The starting design was an antibody Fv set against a YARHG domain-containing protein from Candidatus Accumulibacter.

Target sequence: MPRPSFFFLASSALIPCVAAPAAPPAGSFGFDWLRPSSARCSVISETALKDFRSCEYHADGTFGLRDPAFACRRNEKSEYLVYESKAACVRNLETMKANAP

Starting design: VH: EVQLQQSGPDLVKPGASVKISCKTSGYSPMFANLHWVKQSHGKSLEWIGGIFLRSGETSYNQKFKDKATMTVDKSSSTGYMELRSLTSEDSAVYYCTRKILVEGISGGFGYWGQGTLVTVSS VL: DIQMTQTTSSLSASLGDRVTITCSASQGISNYLNWYQQKPDGTVKLLIYYASKLQSGVPSRFSGSGSGTDYSLTISNLEPEDIATYYCQQVYSRPFTFGGGTKLEIK

This is the structural model for those sequences.
């Protein structure tokens, strides 16, 4: 007996986006890349997360490295790049600094 | 693949201005620095400056500070360089270029536009 | 500003030759030296970065060496497509500066 599947002929486009833009979890590591002279990797607290207006996920990474990151906007002059680990944060920060204009 | 497409050649009069465009595509264009390089006929390459596409932060070779102005249009990943008060000494090919990004080091310029010829003649 | 000097402005060699192009800096540049090839049509290609690292897609007959102020580009087996002008560049400090170039011709 083949299982009766009601595959609605709804295209994949009708499935709600499963990967809704999410904020990074508290305890992630980030720096303000729009303020590069003072940028340092720091732990992203729950309080810091509340100050982010929006986050964009970059699965392919930043600065030519493959570490996935969130780009989280605080305001017009402040945007954090947030990584899962301290090591990922540090290597991306150092790569950005080494290749500043 | 990273690609840089420049605007076409310009023939201009002395004293005028010209604005050259450079559109970059490929992965991570938002995190790119765009650089500009001059090559006069039969001469070496000269670094003019660089601009951070996202923030508009700039660094200029002091030699070109009063000649060149770099700007960006973030929405189109396009950089611009305007040259002012043109003289025959400004006749050159102008390149836009991006560095390769290698962990922790100042990289080489691995991506180049095709060049834009600017000819200043009366 | 750091001056980059390529004392040989033009070099002629035969196919299959080993060719060495030199570049010196007016001060130490800590291996922040790049080598570029510019073809006669104006196309610029990065060959070597950080003094000795081969750029992706560049044939292994190209190699870079040196440290401090003195650097070299070597082509171990000269091919017809190697007709070009070769530039060194420092990216140690701003302004980033290029050598005067070495034009390579094949007999």
């Amino acid at each position: 007996m083949p299982r009766p599947s009601f595959f609605f002929l709804a295209s994949s486009a009708l499935i709600p986006c499963v990967a809704a833009p999410a904020a990074p979890p508290a305890g992630s590591f980030g720096f303000d890349w729009l303020r590069p002279s003072s940028a340092r990797c720091s732990v992203i607290s729950e309080t810091a997360l509340k100050d982010f207006r929006s986050c964009e996920y970059h699965a392919d990474g930043t600065f030519g490295l493959r570490d996935p990151a969130f780009a989280c906007r605080r305001n017009e002059k402040s945007e954090y790049l947030v990584y899962e680990s301290k090591a990922a944060c540090v290597r991306n920060l150092e790569t950005m600094k080494a290749n500043a204009p | 693949e990273v690609q840089l497409q420049q605007s076409g050649p310009d023939l201009v009069k002395p004293g005028a201005s010209v604005k050259i465009s450079c559109k970059t595509s490929g992965y991570s264009p938002m995190f790119a620095n765009l650089h500009w390089v001059k090559q006069s006929h039969g001469k070496s390459l000269e670094w003019i400056g660089g601009i951070f596409l996202r923030s508009g932060e700039t660094s200029y070779n002091q030699k070109f500070k009063d000649k060149a102005t770099m700007t960006v249009d973030k929405s189109s990943s396009t950089g611009y360089m305007e040259l002012r008060s043109l003289t025959s000494e400004d006749s050159a090919v102008y390149y836009c270029t991006r560095k390769i990004l290698v962990e922790g080091i100042s990289g080489g310029f691995g991506y180049w536009g095709q060049g834009t010829l600017v000819t200043v003649s009366s | 500003d750091i001056q980059m000097t390529q004392t040989t402005s033009s070099l002629s060699a035969s196919l299959g030759d080993r060719v060495t192009i030199t570049c010196s800096a007016s001060q130490g540049i800590s291996n922040y030296l790049n080598w570029y090839q510019q073809k006669p049509d104006g196309t610029v290609k990065l060959l070597i970065y950080y003094a000795s690292k081969l750029q992706s897609g560049v044939p292994s007959r190209f190699s870079g060496s040196g440290s401090g102020t003195d650097y070299s580009l070597t082509i171990s087996n000269l091919e017809p497509e190697d007709i070009a002008t070769y530039y060194c560049q420092q990216v140690y400090s701003r302004p980033f500066t290029f050598g005067g170039g070495t034009k390579l011709e094949i007999k």

All structures and binding outcomes described here were computed, not measured. Numbering runs sequentially along each chain; binder residues are marked VH or VL, and unmarked residues belong to the target.

VH Phe31 lay against Trp33, His58, Thr62, Phe63 and Leu81, while VH Phe52 spanned Trp33 and the C-terminal Pro101. VH Asn33 and the CDR-H3 backbone formed hydrogen bonds with Asn99, as VL Arg94 did with the backbone of Ala100 and Pro101. A script chose the mutations, and each mutant was built from and compared with the best design so far, the incumbent.

The first mutant had isoleucine in place of VH Met30 and leucine in place of VH Glu57, and was predicted to bind better. Both original residues had only grazed the target. In CDR-H1 the isoleucine rested on His58 and Thr62, and in CDR-H2 the leucine met Leu34, a nonpolar partner that probably suited it better than a carboxylate. Their contributions could not be separated, and both were carried forward.

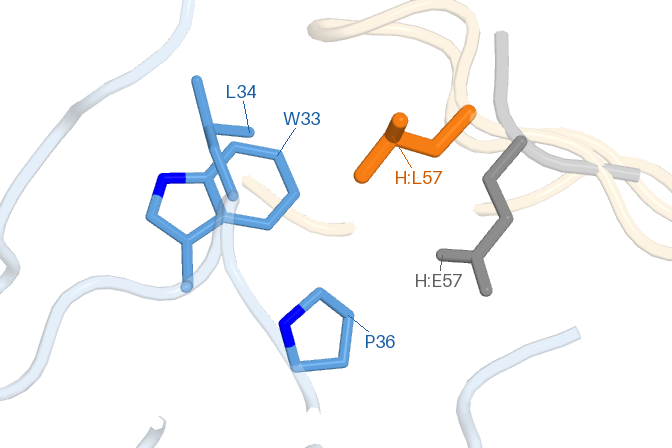
Leucine (new, orange) in place of VH Glu57 (old, gray), with target residues Trp33, Leu34 and Pro36 in blue. Here and below, any dashes link polar atoms that lie close in one sampled model; the discussion ignores those that don't recur across predictions.

Leucine in place of VH Tyr27, with alanine in place of VH Pro29, left predicted binding about as it was. The proline had brushed Gly64, and neither new CDR-H1 residue engaged the target consistently, so little seemed to be at stake. The incumbent stood.

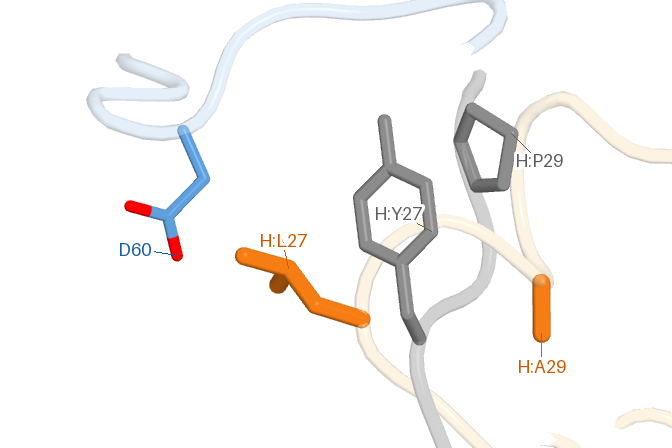
Leucine and alanine in place of VH Tyr27 and VH Pro29, with Asp60, the old binder overlaid on the new pose.

With tyrosine in place of VL Phe96, modelled affinity was essentially unaltered. This CDR-L3 position went from no stable contact to a marginal one with Ala100, and the mutation was not adopted.

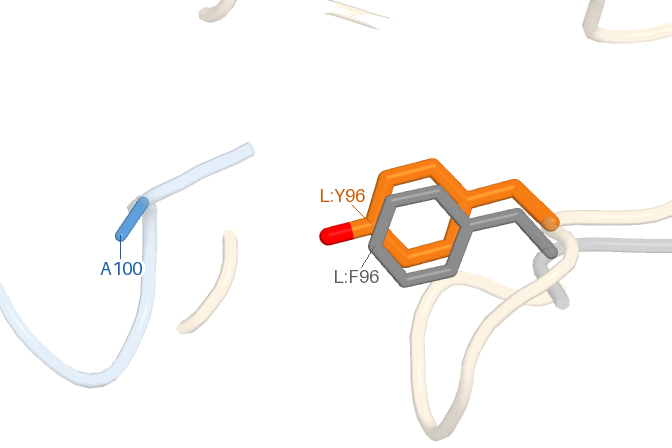
Tyrosine in place of VL Phe96, with Ala100.

The predicted affinity conferred by valine in place of VH Ile51 and leucine in place of VH Ser106 trailed the incumbent's by a wide margin. In CDR-H3, leucine exchanged the serine's hydrogen bond to the Ala98 backbone for packing, while VH Leu57 moved from Leu34 to Pro36. Valine, like isoleucine, hardly reached Pro101, though it may have supported CDR-H2 less well.

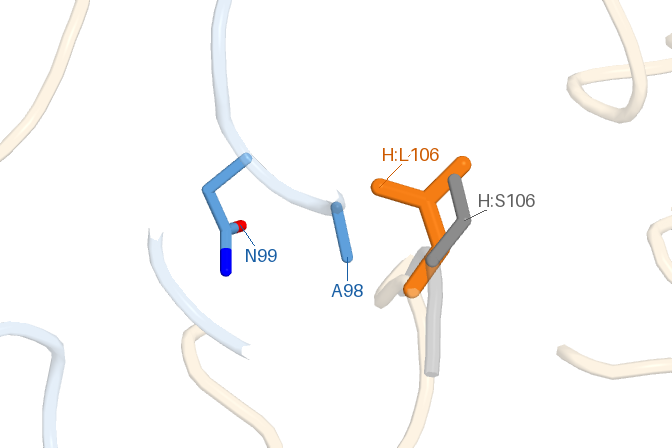
Leucine in place of VH Ser106, with Ala98 and Asn99.

The mutant with phenylalanine in place of VH Leu57 was computed to bind worse. The ring settled on Pro36 instead of Leu34, suggesting that shape mattered here as well as hydrophobicity.

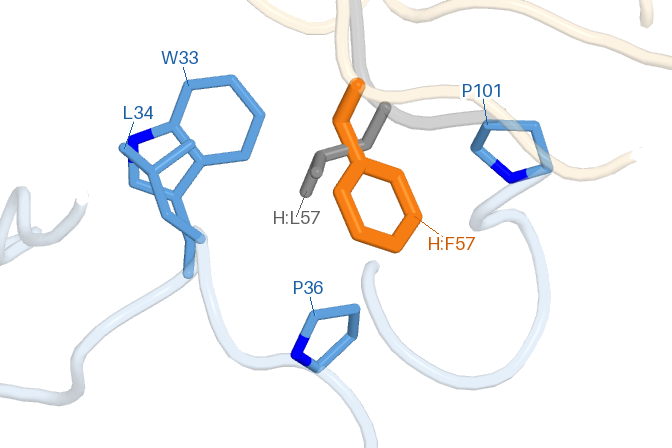
Phenylalanine in place of VH Leu57, with Trp33, Leu34, Pro36 and Pro101.

Leucine in place of both VH Ser55 and VH Ile105 weakened predicted binding. VH Leu55 kept the serine's contact with Trp33 and added Leu34, but VH Leu57 lost Leu34, as though the two competed for one surface. The backbone hydrogen bond from VH position 105 to Asn99 survived.

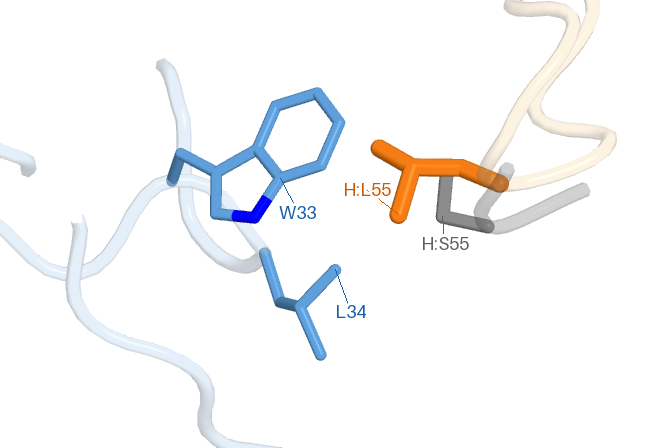
Leucine in place of VH Ser55, with Trp33 and Leu34.

With valine in place of VH Arg54 and histidine in place of VH Ser106, expected affinity was severely compromised. The arginine, although near the like-charged Arg73, had leaned on Trp33 and formed salt bridges with Glu56 and Glu79; the short, neutral valine kept none of this. The histidine only skimmed Ala98 and Asn99, without the serine's hydrogen bond. Either loss could have contributed.

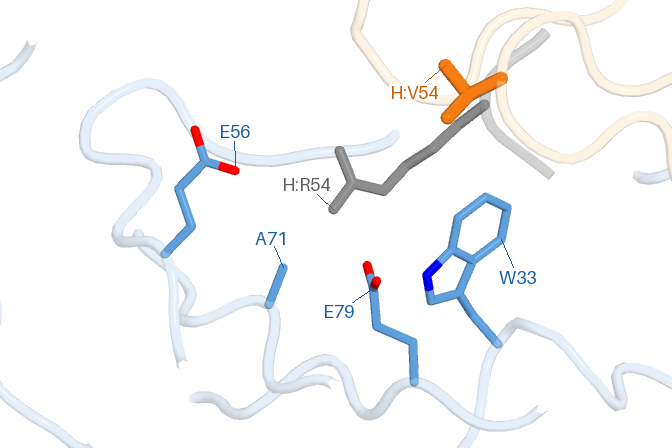
Valine in place of VH Arg54, with Trp33, Glu56, Ala71 and Glu79.

The computed affinity conferred by methionine in place of VH Ser59 and lysine in place of VH Ser106 roughly equalled that of the incumbent, which was retained. The serines' hydrogen bonds to the backbone of Pro101 and Ala98 disappeared, but the longer side chains lay against those same residues, perhaps compensating.

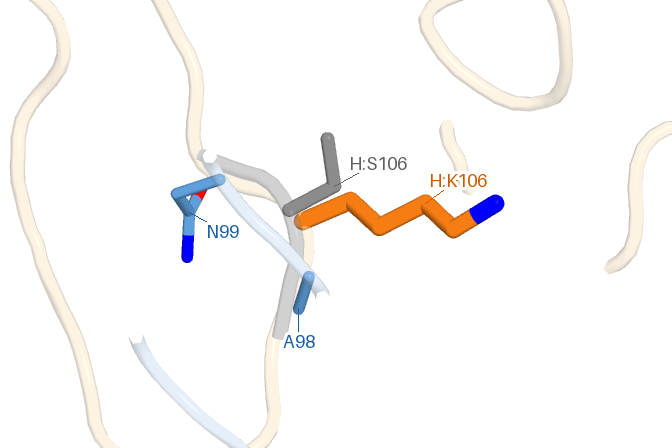
Lysine in place of VH Ser106, with Ala98 and Asn99.

A mutant carrying phenylalanine in place of VH Pro29 and serine in place of VH Asn33 was predicted to bind better. Where proline had scarcely met Gly64, the ring covered Gly64, Leu65 and Asn99, while serine preserved the asparagine's hydrogen bond to the Asn99 backbone and its contact with Pro101. Nearby, VH Tyr27 and VH Ile30 gained hydrogen bonds to the backbone of Gly64 and Phe63, respectively, although VH Phe31 left Thr62 and Phe63. CDR-H1 as a whole appeared better seated, and both mutations entered the incumbent.

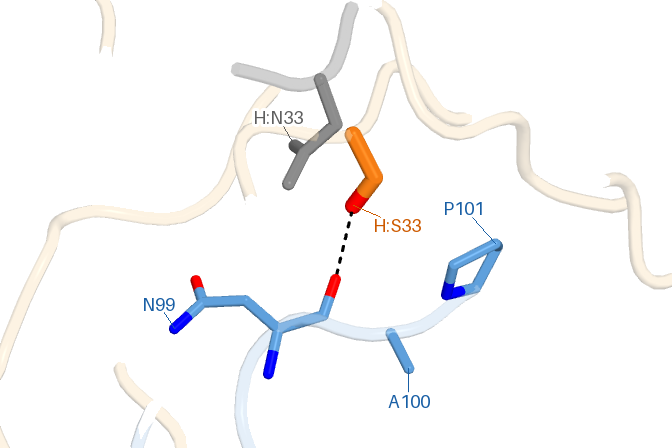
Serine in place of VH Asn33, with Asn99, Ala100 and Pro101.

Tyrosine in place of VL Phe96, tried again on this new background, strengthened predicted binding and was kept. As before, it added only a glancing contact with Ala100. Elsewhere VH Tyr27 gained packing against Gly64, while CDR-H3 lost contacts with Leu65 and Thr95. These changes did not readily explain the gain, but the mutation's value evidently depended on its context.

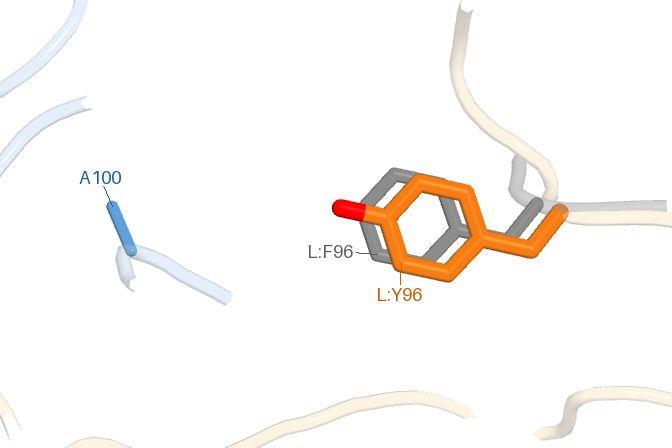
Tyrosine in place of VL Phe96, shown with Ala100.

With tryptophan in place of VH Ile51 and aspartate in place of VH Ser106, modelled affinity fell sharply. Both positions remained at the fringe of the interface, yet VH Phe29 lost Leu65 and Asn99, and VH Leu57 lost Leu34. The added bulk or charge may have acted indirectly, by disturbing the loops.

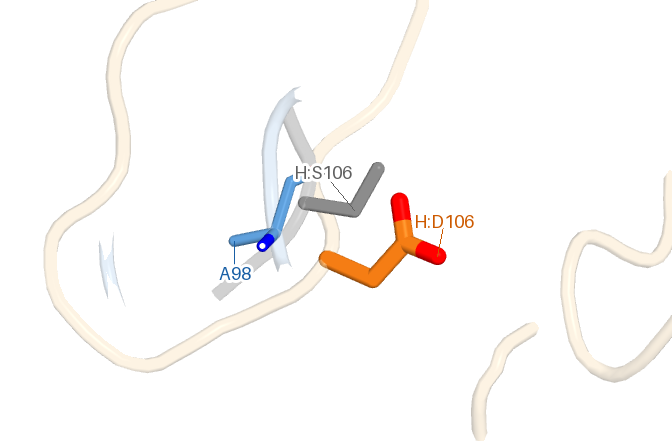
Aspartate in place of VH Ser106, with Ala98.

Methionine in place of VH Phe31 and leucine in place of VH Phe52 gave a predicted affinity far below the incumbent's. VH Phe31 had nestled among the target's own Phe31, Trp33, Leu65, Leu81 and the helical residues Asn92, Thr95 and Met96. Methionine kept Trp33 and Leu81 but left the helix for Thr62 and Phe63, leucine gave up Met96 and Ala100, and the binder shifted. Nonpolar chains apparently could not stand in for this pair of broad rings.

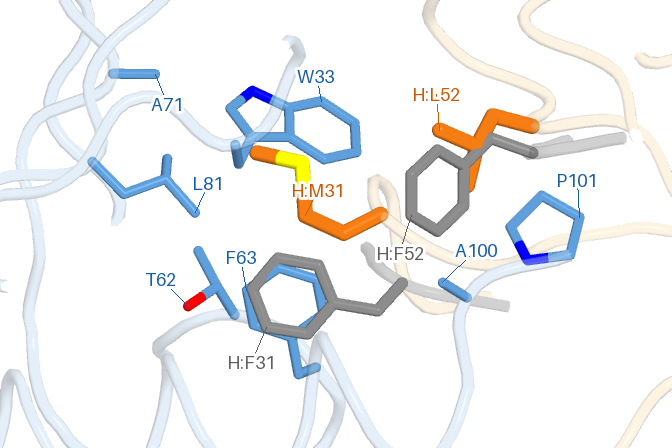
Methionine and leucine in place of VH Phe31 and VH Phe52, with Trp33, Thr62, Phe63, Leu81 and Pro101.

The mutant with valine in place of both VH Phe52 and VH Ser59 was expected to bind far worse. Both valines touched Pro101, as their predecessors had, but the ring's contacts with Trp33, Met96 and Ala100 were gone. That lost reach was a plausible cause, although it was not tested alone.

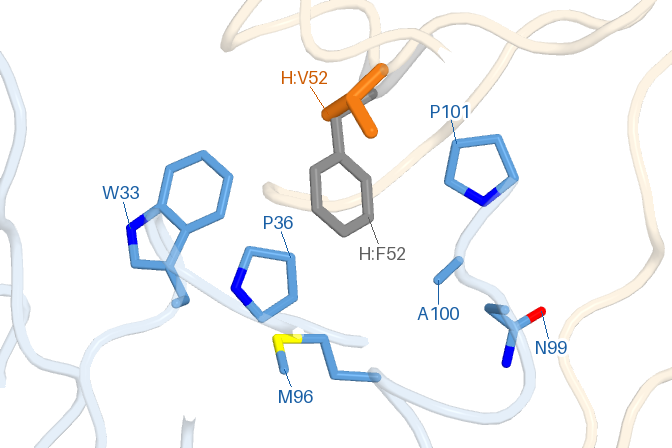
Valine in place of VH Phe52, with Trp33, Met96, Ala100 and Pro101.

Aspartate in place of VH Leu57 greatly weakened computed binding. The leucine by now lay across Leu34 and Pro36, whereas aspartate reached only Pro36, and VH Ile30 lost its backbone hydrogen bond with Phe63. A short, charged side chain, costly to strip of water, was probably a poor match for this nonpolar patch.

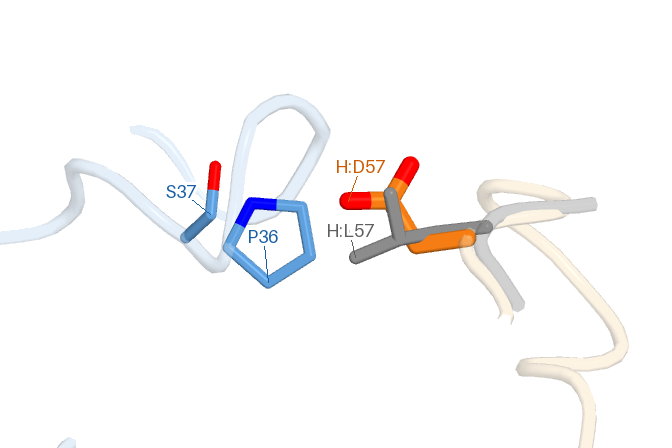
Aspartate in place of VH Leu57, with Pro36 and Ser37, the old binder overlaid on the new pose.

With tyrosine in place of both VH Phe29 and VH Phe52, predicted affinity was compromised. VH Tyr29 had no lasting hold on the target, VH Tyr52 kept Trp33, Ala100 and Pro101 but lost Met96, and the pose changed. One or both added hydroxyls may have been hard to accommodate.

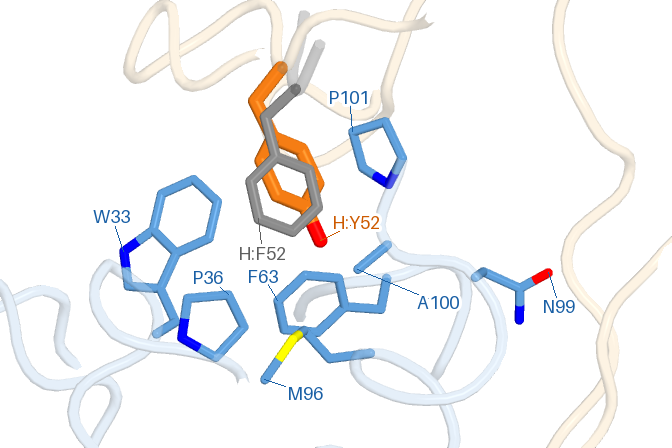
Tyrosine in place of VH Phe52, with Trp33, Met96, Ala100 and Pro101.

The modelled affinity conferred by glutamine in place of VH Gly50 and aspartate in place of VH Ser59 fell far short of the incumbent's. Glutamine only brushed Asn99 and Pro101, and aspartate stayed on Pro101, but the binder moved, taking VH Tyr27 off Gly64 and VH Phe29 off Leu65. Crowding, or negative charge near the target's C terminus, might have been responsible.

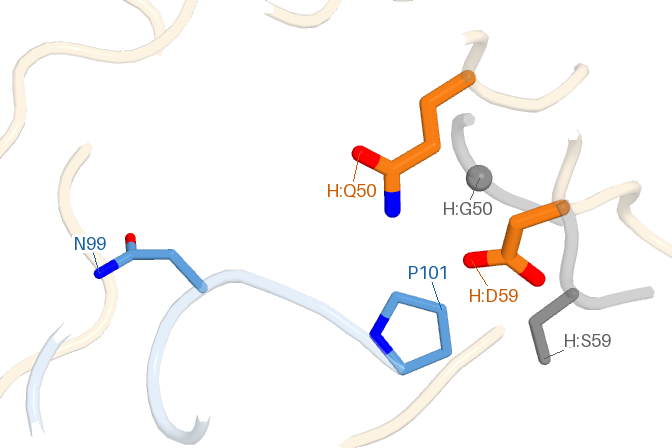
Glutamine and aspartate in place of VH Gly50 and VH Ser59, with Asn99 and Pro101.

A mutant restoring methionine in place of VH Ile30 and glutamate in place of VH Leu57 was predicted to bind far worse. The isoleucine had fitted against Trp33, Phe63 and Leu81, with a backbone hydrogen bond to Phe63, whereas methionine merely grazed Trp33. Glutamate kept Pro36 and hydrogen-bonded to Ser37 but lost Leu34. The new polar contact seemingly did not repay the lost packing.

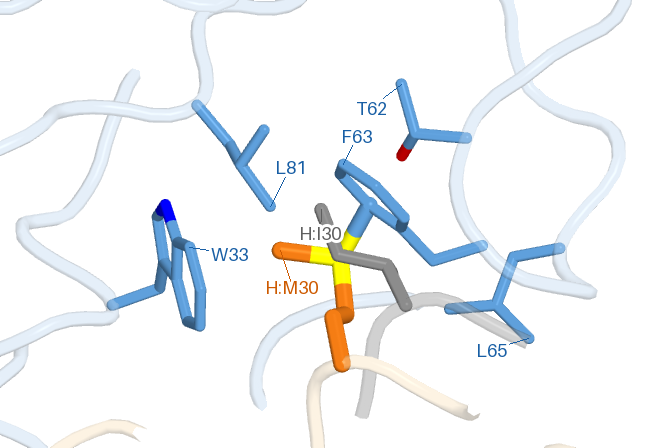
Methionine in place of VH Ile30, with Trp33, Thr62, Phe63, Leu65 and Leu81.

The best design overall thus differed from the start by VH Phe29, VH Ile30, VH Ser33, VH Leu57 and VL Tyr96. It was predicted to bind far better than the starting design, and its interface was modelled with confidence.

Final design: VH: EVQLQQSGPDLVKPGASVKISCKTSGYSFIFASLHWVKQSHGKSLEWIGGIFLRSGLTSYNQKFKDKATMTVDKSSSTGYMELRSLTSEDSAVYYCTRKILVEGISGGFGYWGQGTLVTVSS VL: DIQMTQTTSSLSASLGDRVTITCSASQGISNYLNWYQQKPDGTVKLLIYYASKLQSGVPSRFSGSGSGTDYSLTISNLEPEDIATYYCQQVYSRPYTFGGGTKLEIK

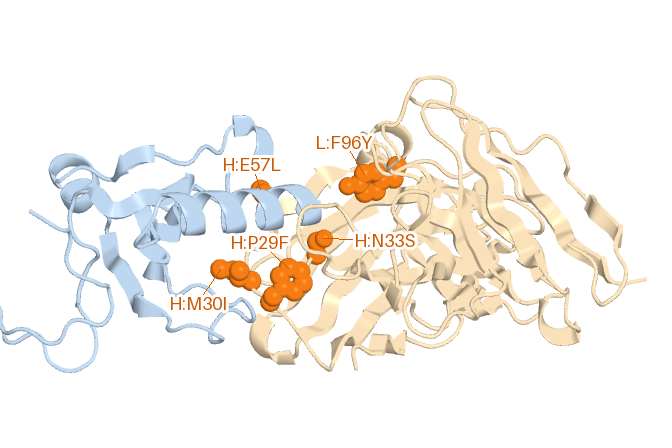
The whole final complex, with the target pale blue, the binder pale orange and the side chains that differ from the start as orange spheres.

Taken together, the predictions favored nonpolar packing by CDR-H1 and CDR-H2. They preferred phenylalanine at VH 29 against Gly64, Leu65 and Asn99, at VH 31 among Trp33, Leu81 and the C-terminal helix, and at VH 52 across Trp33, Met96 and the end of the chain. Branched aliphatic residues completed the surface, with isoleucine at VH 30 against Trp33, Phe63 and Leu81, and leucine at VH 57 against Leu34 and Pro36. Around this core, VH Tyr27, VH Ser33, VH Lys99 and VL Arg94 supplied hydrogen bonds to the target's backbone, and tyrosine at VL 96 was favored once VH Phe29 and VH Ser33 were present.

The predictions disfavored an acidic residue or phenylalanine at VH 57. On the less direct evidence of paired mutations, they also disfavored exchanging the core phenylalanines for aliphatic residues or tyrosine, replacing VH Gly50, VH Ile51 or VH Arg54, and adding bulk at VH 55 that might displace VH Leu57 from Leu34.